The binder covers a surface made of a hydrophobic helix near the target's N-terminus and a second helix, with the loop leading into it, that mixes small, nonpolar and positively charged residues. The target is the bacillithiol system redox-active protein YtxJ from Flavobacteriaceae, and the binder is a helical miniprotein of 83 residues.

Target sequence: MGLWDKLLGKEHETGREPDKPVFWKPLTERTQLDEIEAASYQQTQVIFKHSVSCGISSMAKRRFEKTAGDLADQIRFHLLVIQHHRDLSNEIATRFQVWHESPQLLVLKDGKVVTHASHWQIEGVALDTYQ

Starting binder: SLEEEFPQLFLAAKGNARLRLILLITYMKKASKAGDKELFEKIKAVFDKYQDKIEDLIENKEDEALYERLFQVIEEIDEAFSQ

Co-folded model of the target and the binder:
Amino acid sequence: MGLWDKLLGKEHETGREPDKPVFWKPLTERTQLDEIEAASYQQTQVIFKHSVSCGISSMAKRRFEKTAGDLADQIRFHLLVIQHHRDLSNEIATRFQVWHESPQLLVLKDGKVVTHASHWQIEGVALDTYQ
Amino acid sequence: SLEEEFPQLFLAAKGNARLRLILLITYMKKASKAGDKELFEKIKAVFDKYQDKIEDLIENKEDEALYERLFQVIEEIDEAFSQ
């Protein structure tokens, strides 16, 4: 048996089972940002700015997912991949007057960012208080 | 050889996130220095498969920094092979 075959396992999917799935809607176009802003008057919207080249971003996203899944029916979750949509990432910072950080979580209500957190602080956001 | 060493060491380091991160970084760099893109991609595939387990074991700032360094190394080597 080859050790590479043992490591890479032909039928293995991921090394992790999500405890509570969060449905991320990809945020890829400016028109979606307009829709998110408008929808925030009726339902809390979350934007997660994710960096695929950043280990802190990967860990922060996974840890956020473990607790945010309980709120998936009450809150809409949007994922922006910074490396793929830098202009939109900059647009968010300008539109909502929140300095860009990576990773960054933004919570929107009533057309405004009511809280934001970056890096290790993302885990500490009590989303249930923003329903 | 590098191709024989890495899988033995990585399997032996089960449960030790710091050692696995060091192995990933070290052997990706060695593959890059040797110009061995195929080996680099195989090591990267191992990281992709074990990423969630490694993240679950990271508990301190030093391991977090090492994890960030791994992403920097991947980006640098990917760019080098693209040129």

All structures and binding outcomes here are computed, and none is measured. At the start, binder helix 1 and the first part of helix 3 surround target L3, W4, L7 and L8. The rest of helix 3 and helix 4 cover the target from S53 to K66. Each variant is built on the running best and compared with it.

Does the D52N variant lose affinity for the target?

Prediction: No, it gains affinity. In helix 3, D52 forms a salt bridge with target R62. The neutral asparagine replaces this with a hydrogen bond, keeping the packing and the backbone hydrogen bond to R62. A negative charge seems unnecessary here, perhaps because binder E55 and D56 already pair with that arginine. D52N is carried forward.

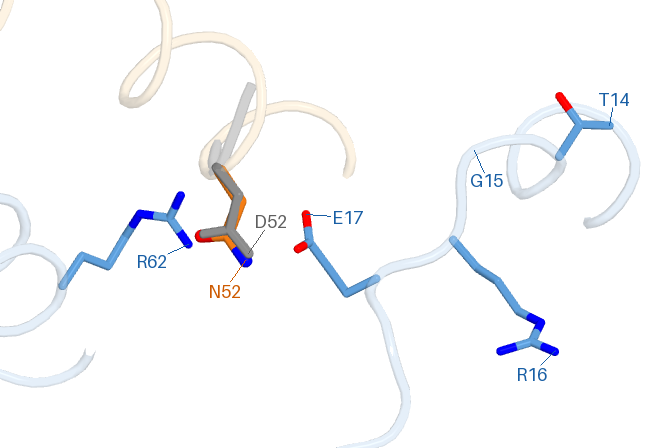
D52N beside target R62, with the old side chain gray, the new one orange and target residues blue. Only one of the repeated predictions is pictured each time, with dashes for its possible hydrogen bonds; a bond that most other predictions lack is treated as absent in the text.

Would dropping the variant with E3M and P7F from the panel mean missing a better binder?

Prediction: No, binding declines sharply. In helix 1, E3 packs against target W4 and makes a backbone hydrogen bond to it, while P7 lies against target L3 and W4. The variant cannot be placed reliably on the target. Phenylalanine may crowd a spot that suits compact proline, but the two effects cannot be separated.

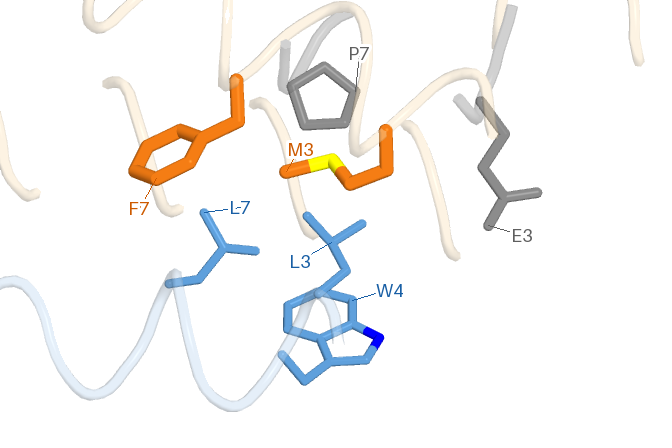
P7F and E3M near target L3, W4 and L7.

Is there any binding penalty from P7Y, N52D and E55Y together?

Prediction: Yes, a large one, and the binding arrangement becomes uncertain. Position 7 again receives a bulky ring, and N52D undoes the earlier gain. E55Y removes a helix 3 glutamate that hydrogen-bonds to target S58, packs on M59 and pairs with R62. Any of these could contribute.

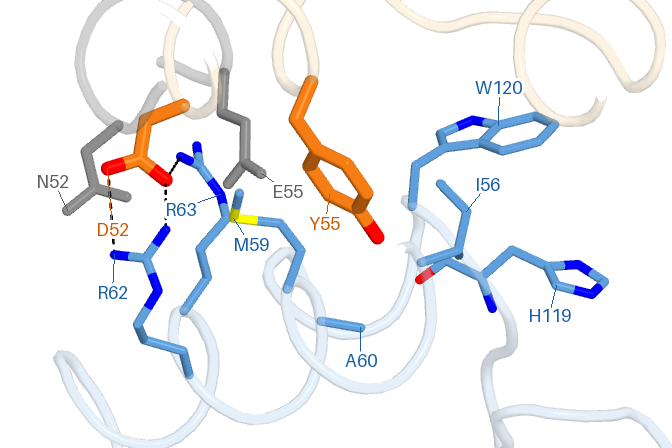
E55Y and N52D with target M59, R62 and R63.

True or false: the K49G variant and the running best bind the target about equally?

Prediction: True, about equally. K49, in helix 3, hydrogen-bonds to the backbone of target L7 and G9 and rests against L7, L8 and H12. Glycine keeps no lasting contact, which suggests that the lysine's interactions add little overall. The running best keeps K49.

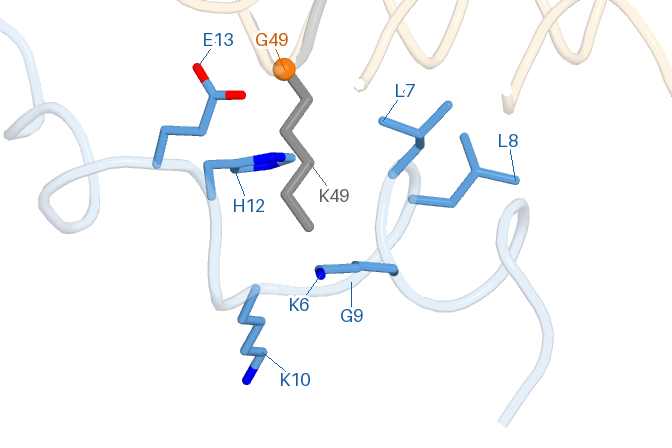
K49G near target L7, L8, G9 and H12.

Is the variant with E68V and F71N likely to gain or lose affinity?

Prediction: It is likely to lose affinity. In helix 4, E68 hydrogen-bonds to the backbone of target G55 and I56, and F71 covers target S53, C54 and G55. Valine's side chain cannot make those bonds, and asparagine offers less surface than a ring. Either could matter, though no dependable model of the complex emerges.

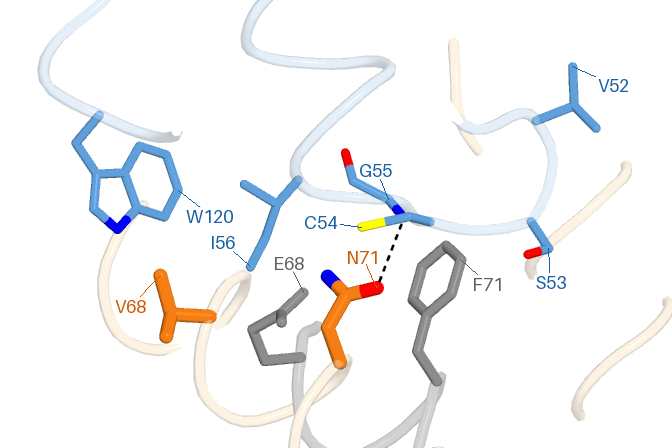
F71N and E68V beside target S53, C54, G55 and I56.

Does the F71K variant lose affinity?

Prediction: Yes, affinity falls, and the binder's placement is again uncertain. This time the loss belongs to position 71 alone. A flexible, charged lysine is probably a poor replacement for a flat ring lying over the small target residues S53, C54 and G55.

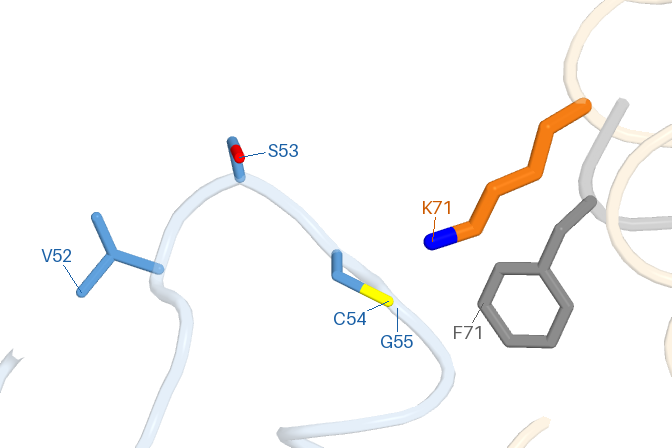
F71K with target V52, S53, C54 and G55.

Would leaving out the variant with A45G and E55R mean missing a better binder?

Prediction: No, it binds far worse, with no reliable docking. A45 only grazes target L8, but glycine may loosen helix 3. E55R replaces a salt-bridge partner of target R62 with a like charge. Repulsion is plausible, though neither substitution is tested alone.

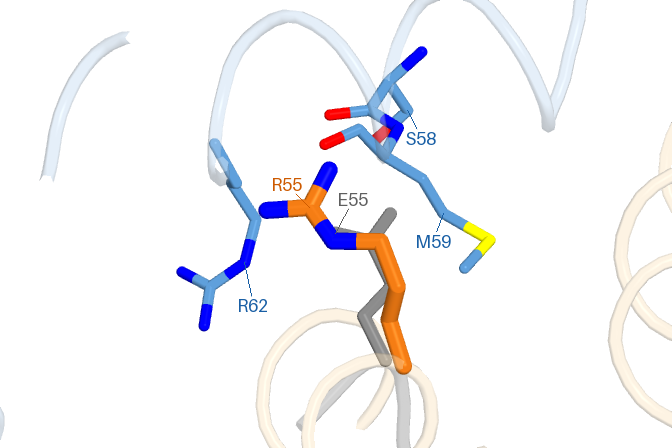
E55R laid onto the earlier design's pose, near target S58, M59 and R62.

Do K42V and Y67I together carry a binding penalty?

Prediction: Yes, a heavy one. K42, in helix 3, lies against target W4, and Y67, in helix 4, covers target G55 and M59. The shorter, branched replacements may reach these partners poorly and are less comfortable in helices. The model settles on no trustworthy arrangement to show which matters.

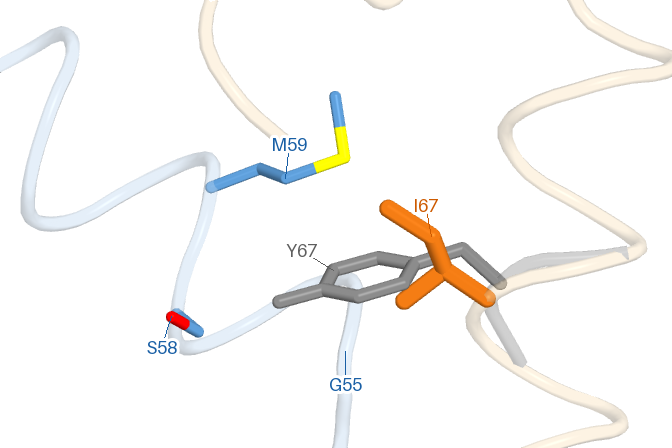
Y67I laid onto the earlier design's pose, near target G55, S58 and M59.

True or false: the variant with K49Y, E55I and F71Y binds about as well as the running best?

Prediction: False, it binds far better. Y49 trades the lysine's hydrogen bonds for packing on target L8 and G9. I55 gives up the salt bridge and hydrogen bond but still packs on target S58, M59 and R62. Y71 keeps the ring over target S53 to G55 and adds packing and a hydrogen bond to S58.

Elsewhere, binder Y50 gains a hydrogen bond to the backbone of target L7, Y67 packs on target S58, and D56 packs on target K66. Binder N52 loses its hydrogen bonds to R62, and binder I58 leaves target M59. Better nonpolar fit, with tyrosine taking over the bond to S58, may explain the gain, but no substitution earns the credit alone. All three are carried forward.

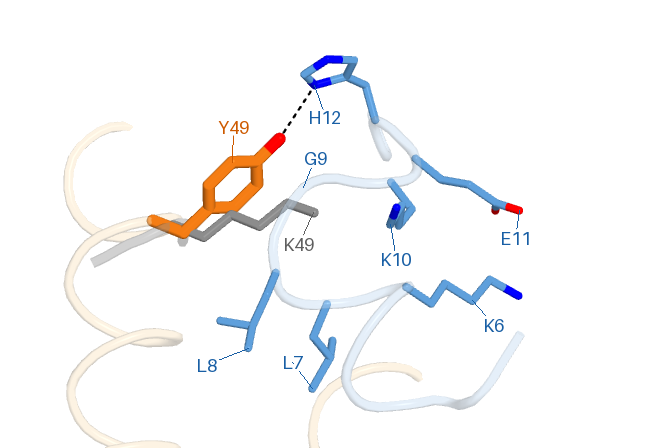
K49Y beside target L7, L8 and G9.

Should E3I be expected to raise or lower affinity?

Prediction: Neither, as affinity probably holds. Isoleucine keeps the packing and backbone hydrogen bond to target W4, while binder L11 loses contact with target L3. A backbone bond needs no particular side chain, which may explain the tolerance. It also hints that P7F is the larger problem in the earlier pair with E3M. E3 stays.

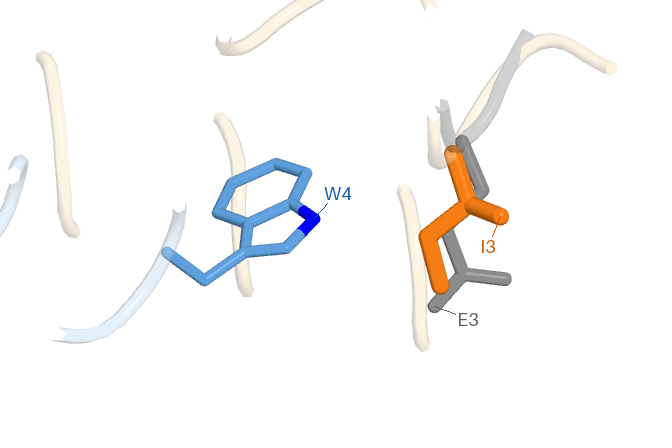
E3I beside target W4.

Does the variant with L11A, K14E and L19A lose affinity?

Prediction: Yes, a great deal. L11, in helix 1, packs on target L3, K6 and L7, and K14, in the following loop, touches target E13. Neither replacement holds a contact. The binder shifts, and its E3, F6 and P7 lose interactions with target W4 or L3. Lost hydrophobic surface and repulsion between glutamates are both plausible causes. L19, in helix 2, has no regular target contact but could support the fold.

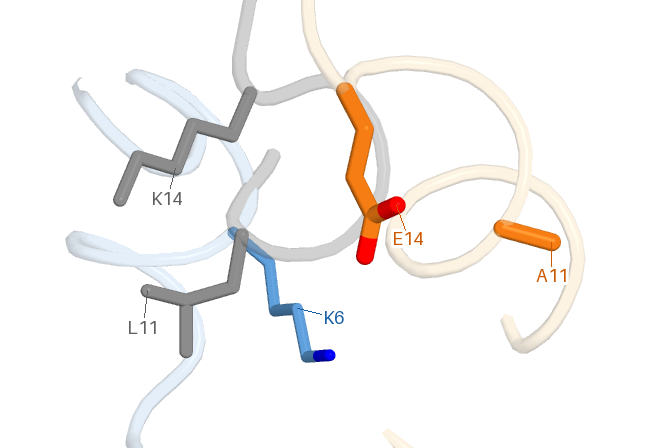
L11A and K14E near target K6, with the old binder laid onto the new pose.

Would setting aside the variant with F10D, K42E and I55A mean missing a better binder?

Prediction: No, binding drops steeply and no convincing complex forms in the model. F10 packs on target L7, K42 on W4, and I55 on S58, M59 and R62. Placing acids against the hydrophobic helix while shrinking position 55 probably weakens both parts of the interface.

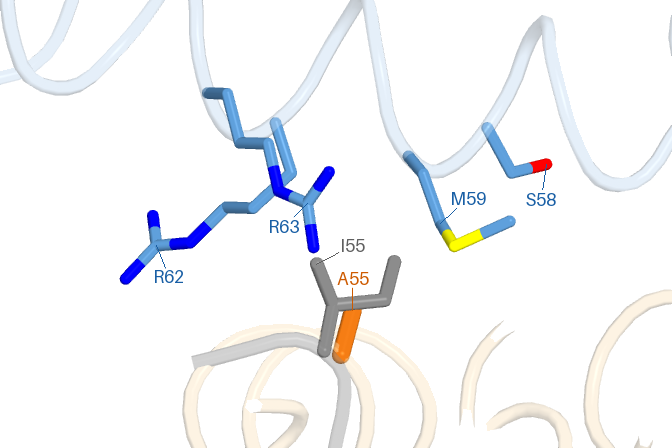
I55A laid onto the earlier design's pose, near target S58, M59 and R62.

Is there a binding cost to L23I with Q51K?

Prediction: None, the pair improves binding. Position 23, in helix 2, has no persistent target contact with either side chain. Position 51, in helix 3, only brushes target S58 before and after. The contacts do not explain the gain. Both substitutions are carried forward.

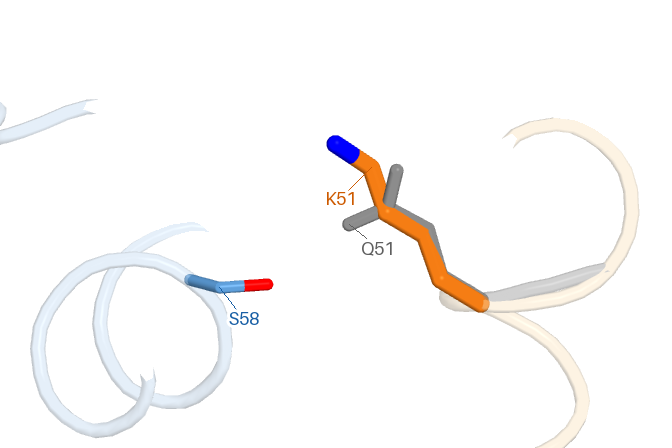
Q51K near target S58.

True or false: the variant with R20S, A45P and Y67N binds about as well as the running best?

Prediction: False, it binds far worse and cannot be positioned with confidence. Y67N removes a ring that packs on target G55, S58 and M59 and hydrogen-bonds to S58. Proline at 45, near target L8, may also disrupt helix 3. R20, in helix 2, makes no lasting target contact, so its role is unclear.

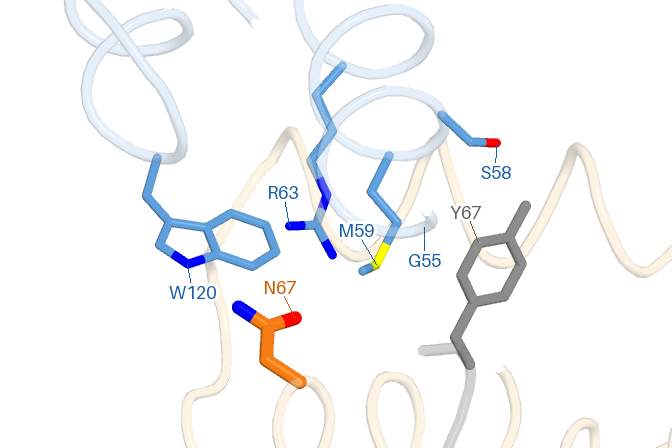
Y67N laid onto the earlier design's pose, near target G55, S58 and M59.

Is the E68Q variant likely to gain or lose affinity?

Prediction: Likely neither. In the running best, E68 now only packs on target I56. The similarly sized glutamine keeps that contact and also touches M59, suggesting that the charge matters little here. E68 stays.

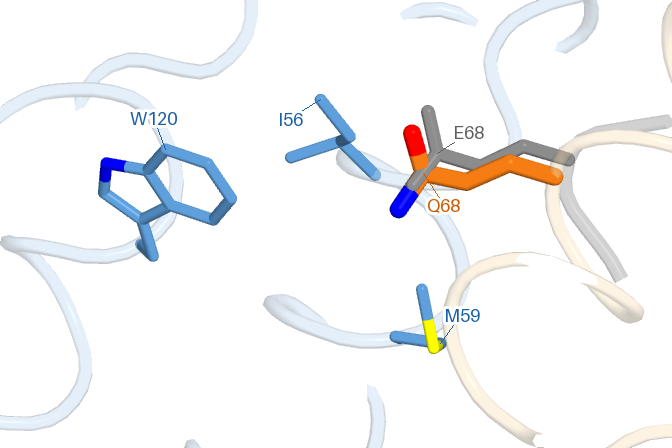
E68Q near target I56, M59 and W120.

Does the K51E variant lose affinity?

Prediction: Yes, affinity declines. Where lysine hardly reaches target S58, glutamate hydrogen-bonds to it. Binder I55 also gains packing on S58, and E68 regains hydrogen bonds to the backbone of target G55 and I56. However, binder Y67 and Y71 lose their packing on S58, and Y67 loses its hydrogen bond to it. The new bonds may be worth less than the tyrosine contacts that disappear. K51 stays.

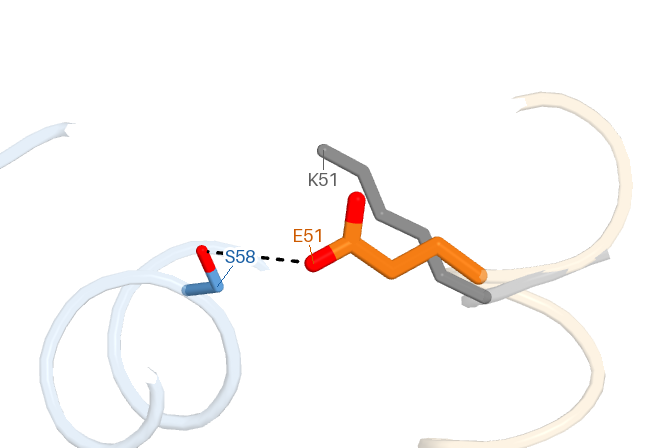
K51E beside target S58.

The best design overall carries L23I, K49Y, Q51K, D52N, E55I and F71Y. It is predicted to bind far better than the starting binder, with a confidently modelled interface.

Final binder: SLEEEFPQLFLAAKGNARLRLIILITYMKKASKAGDKELFEKIKAVFDYYKNKIIDLIENKEDEALYERLYQVIEEIDEAFSQ

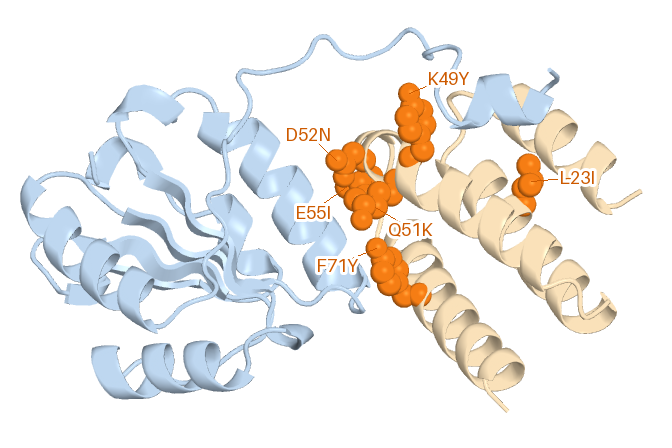
The final complex, with the target pale blue, the binder pale orange and the side chains that differ from the start as orange spheres.

On the target's N-terminal helix, the predictions favor nonpolar cover for L3, W4, L7 and L8. Binder P7, F10, L11, L39, V46, Y50 and the long side chain of K42 supply it, while positions 3 and 49 tolerate some change. Around target S53 to M59, the predictions favor rings at binder 67 and 71, and in the best design both are tyrosines that hydrogen-bond to S58. Beside target R62, they favor neutral N52 and, as part of a combined change, nonpolar I55. Binder D56 and E64 retain salt bridges to the target's R62, K66 and R63.

The predictions disfavor lysine at 71 and glutamate at 51. With less certainty, because these changes come in groups, they also disfavor bulky rings at 7, acids at 10 or 42, alanine at 11, smaller replacements for Y67, arginine, tyrosine or alanine at 55, and helix-weakening residues at 45.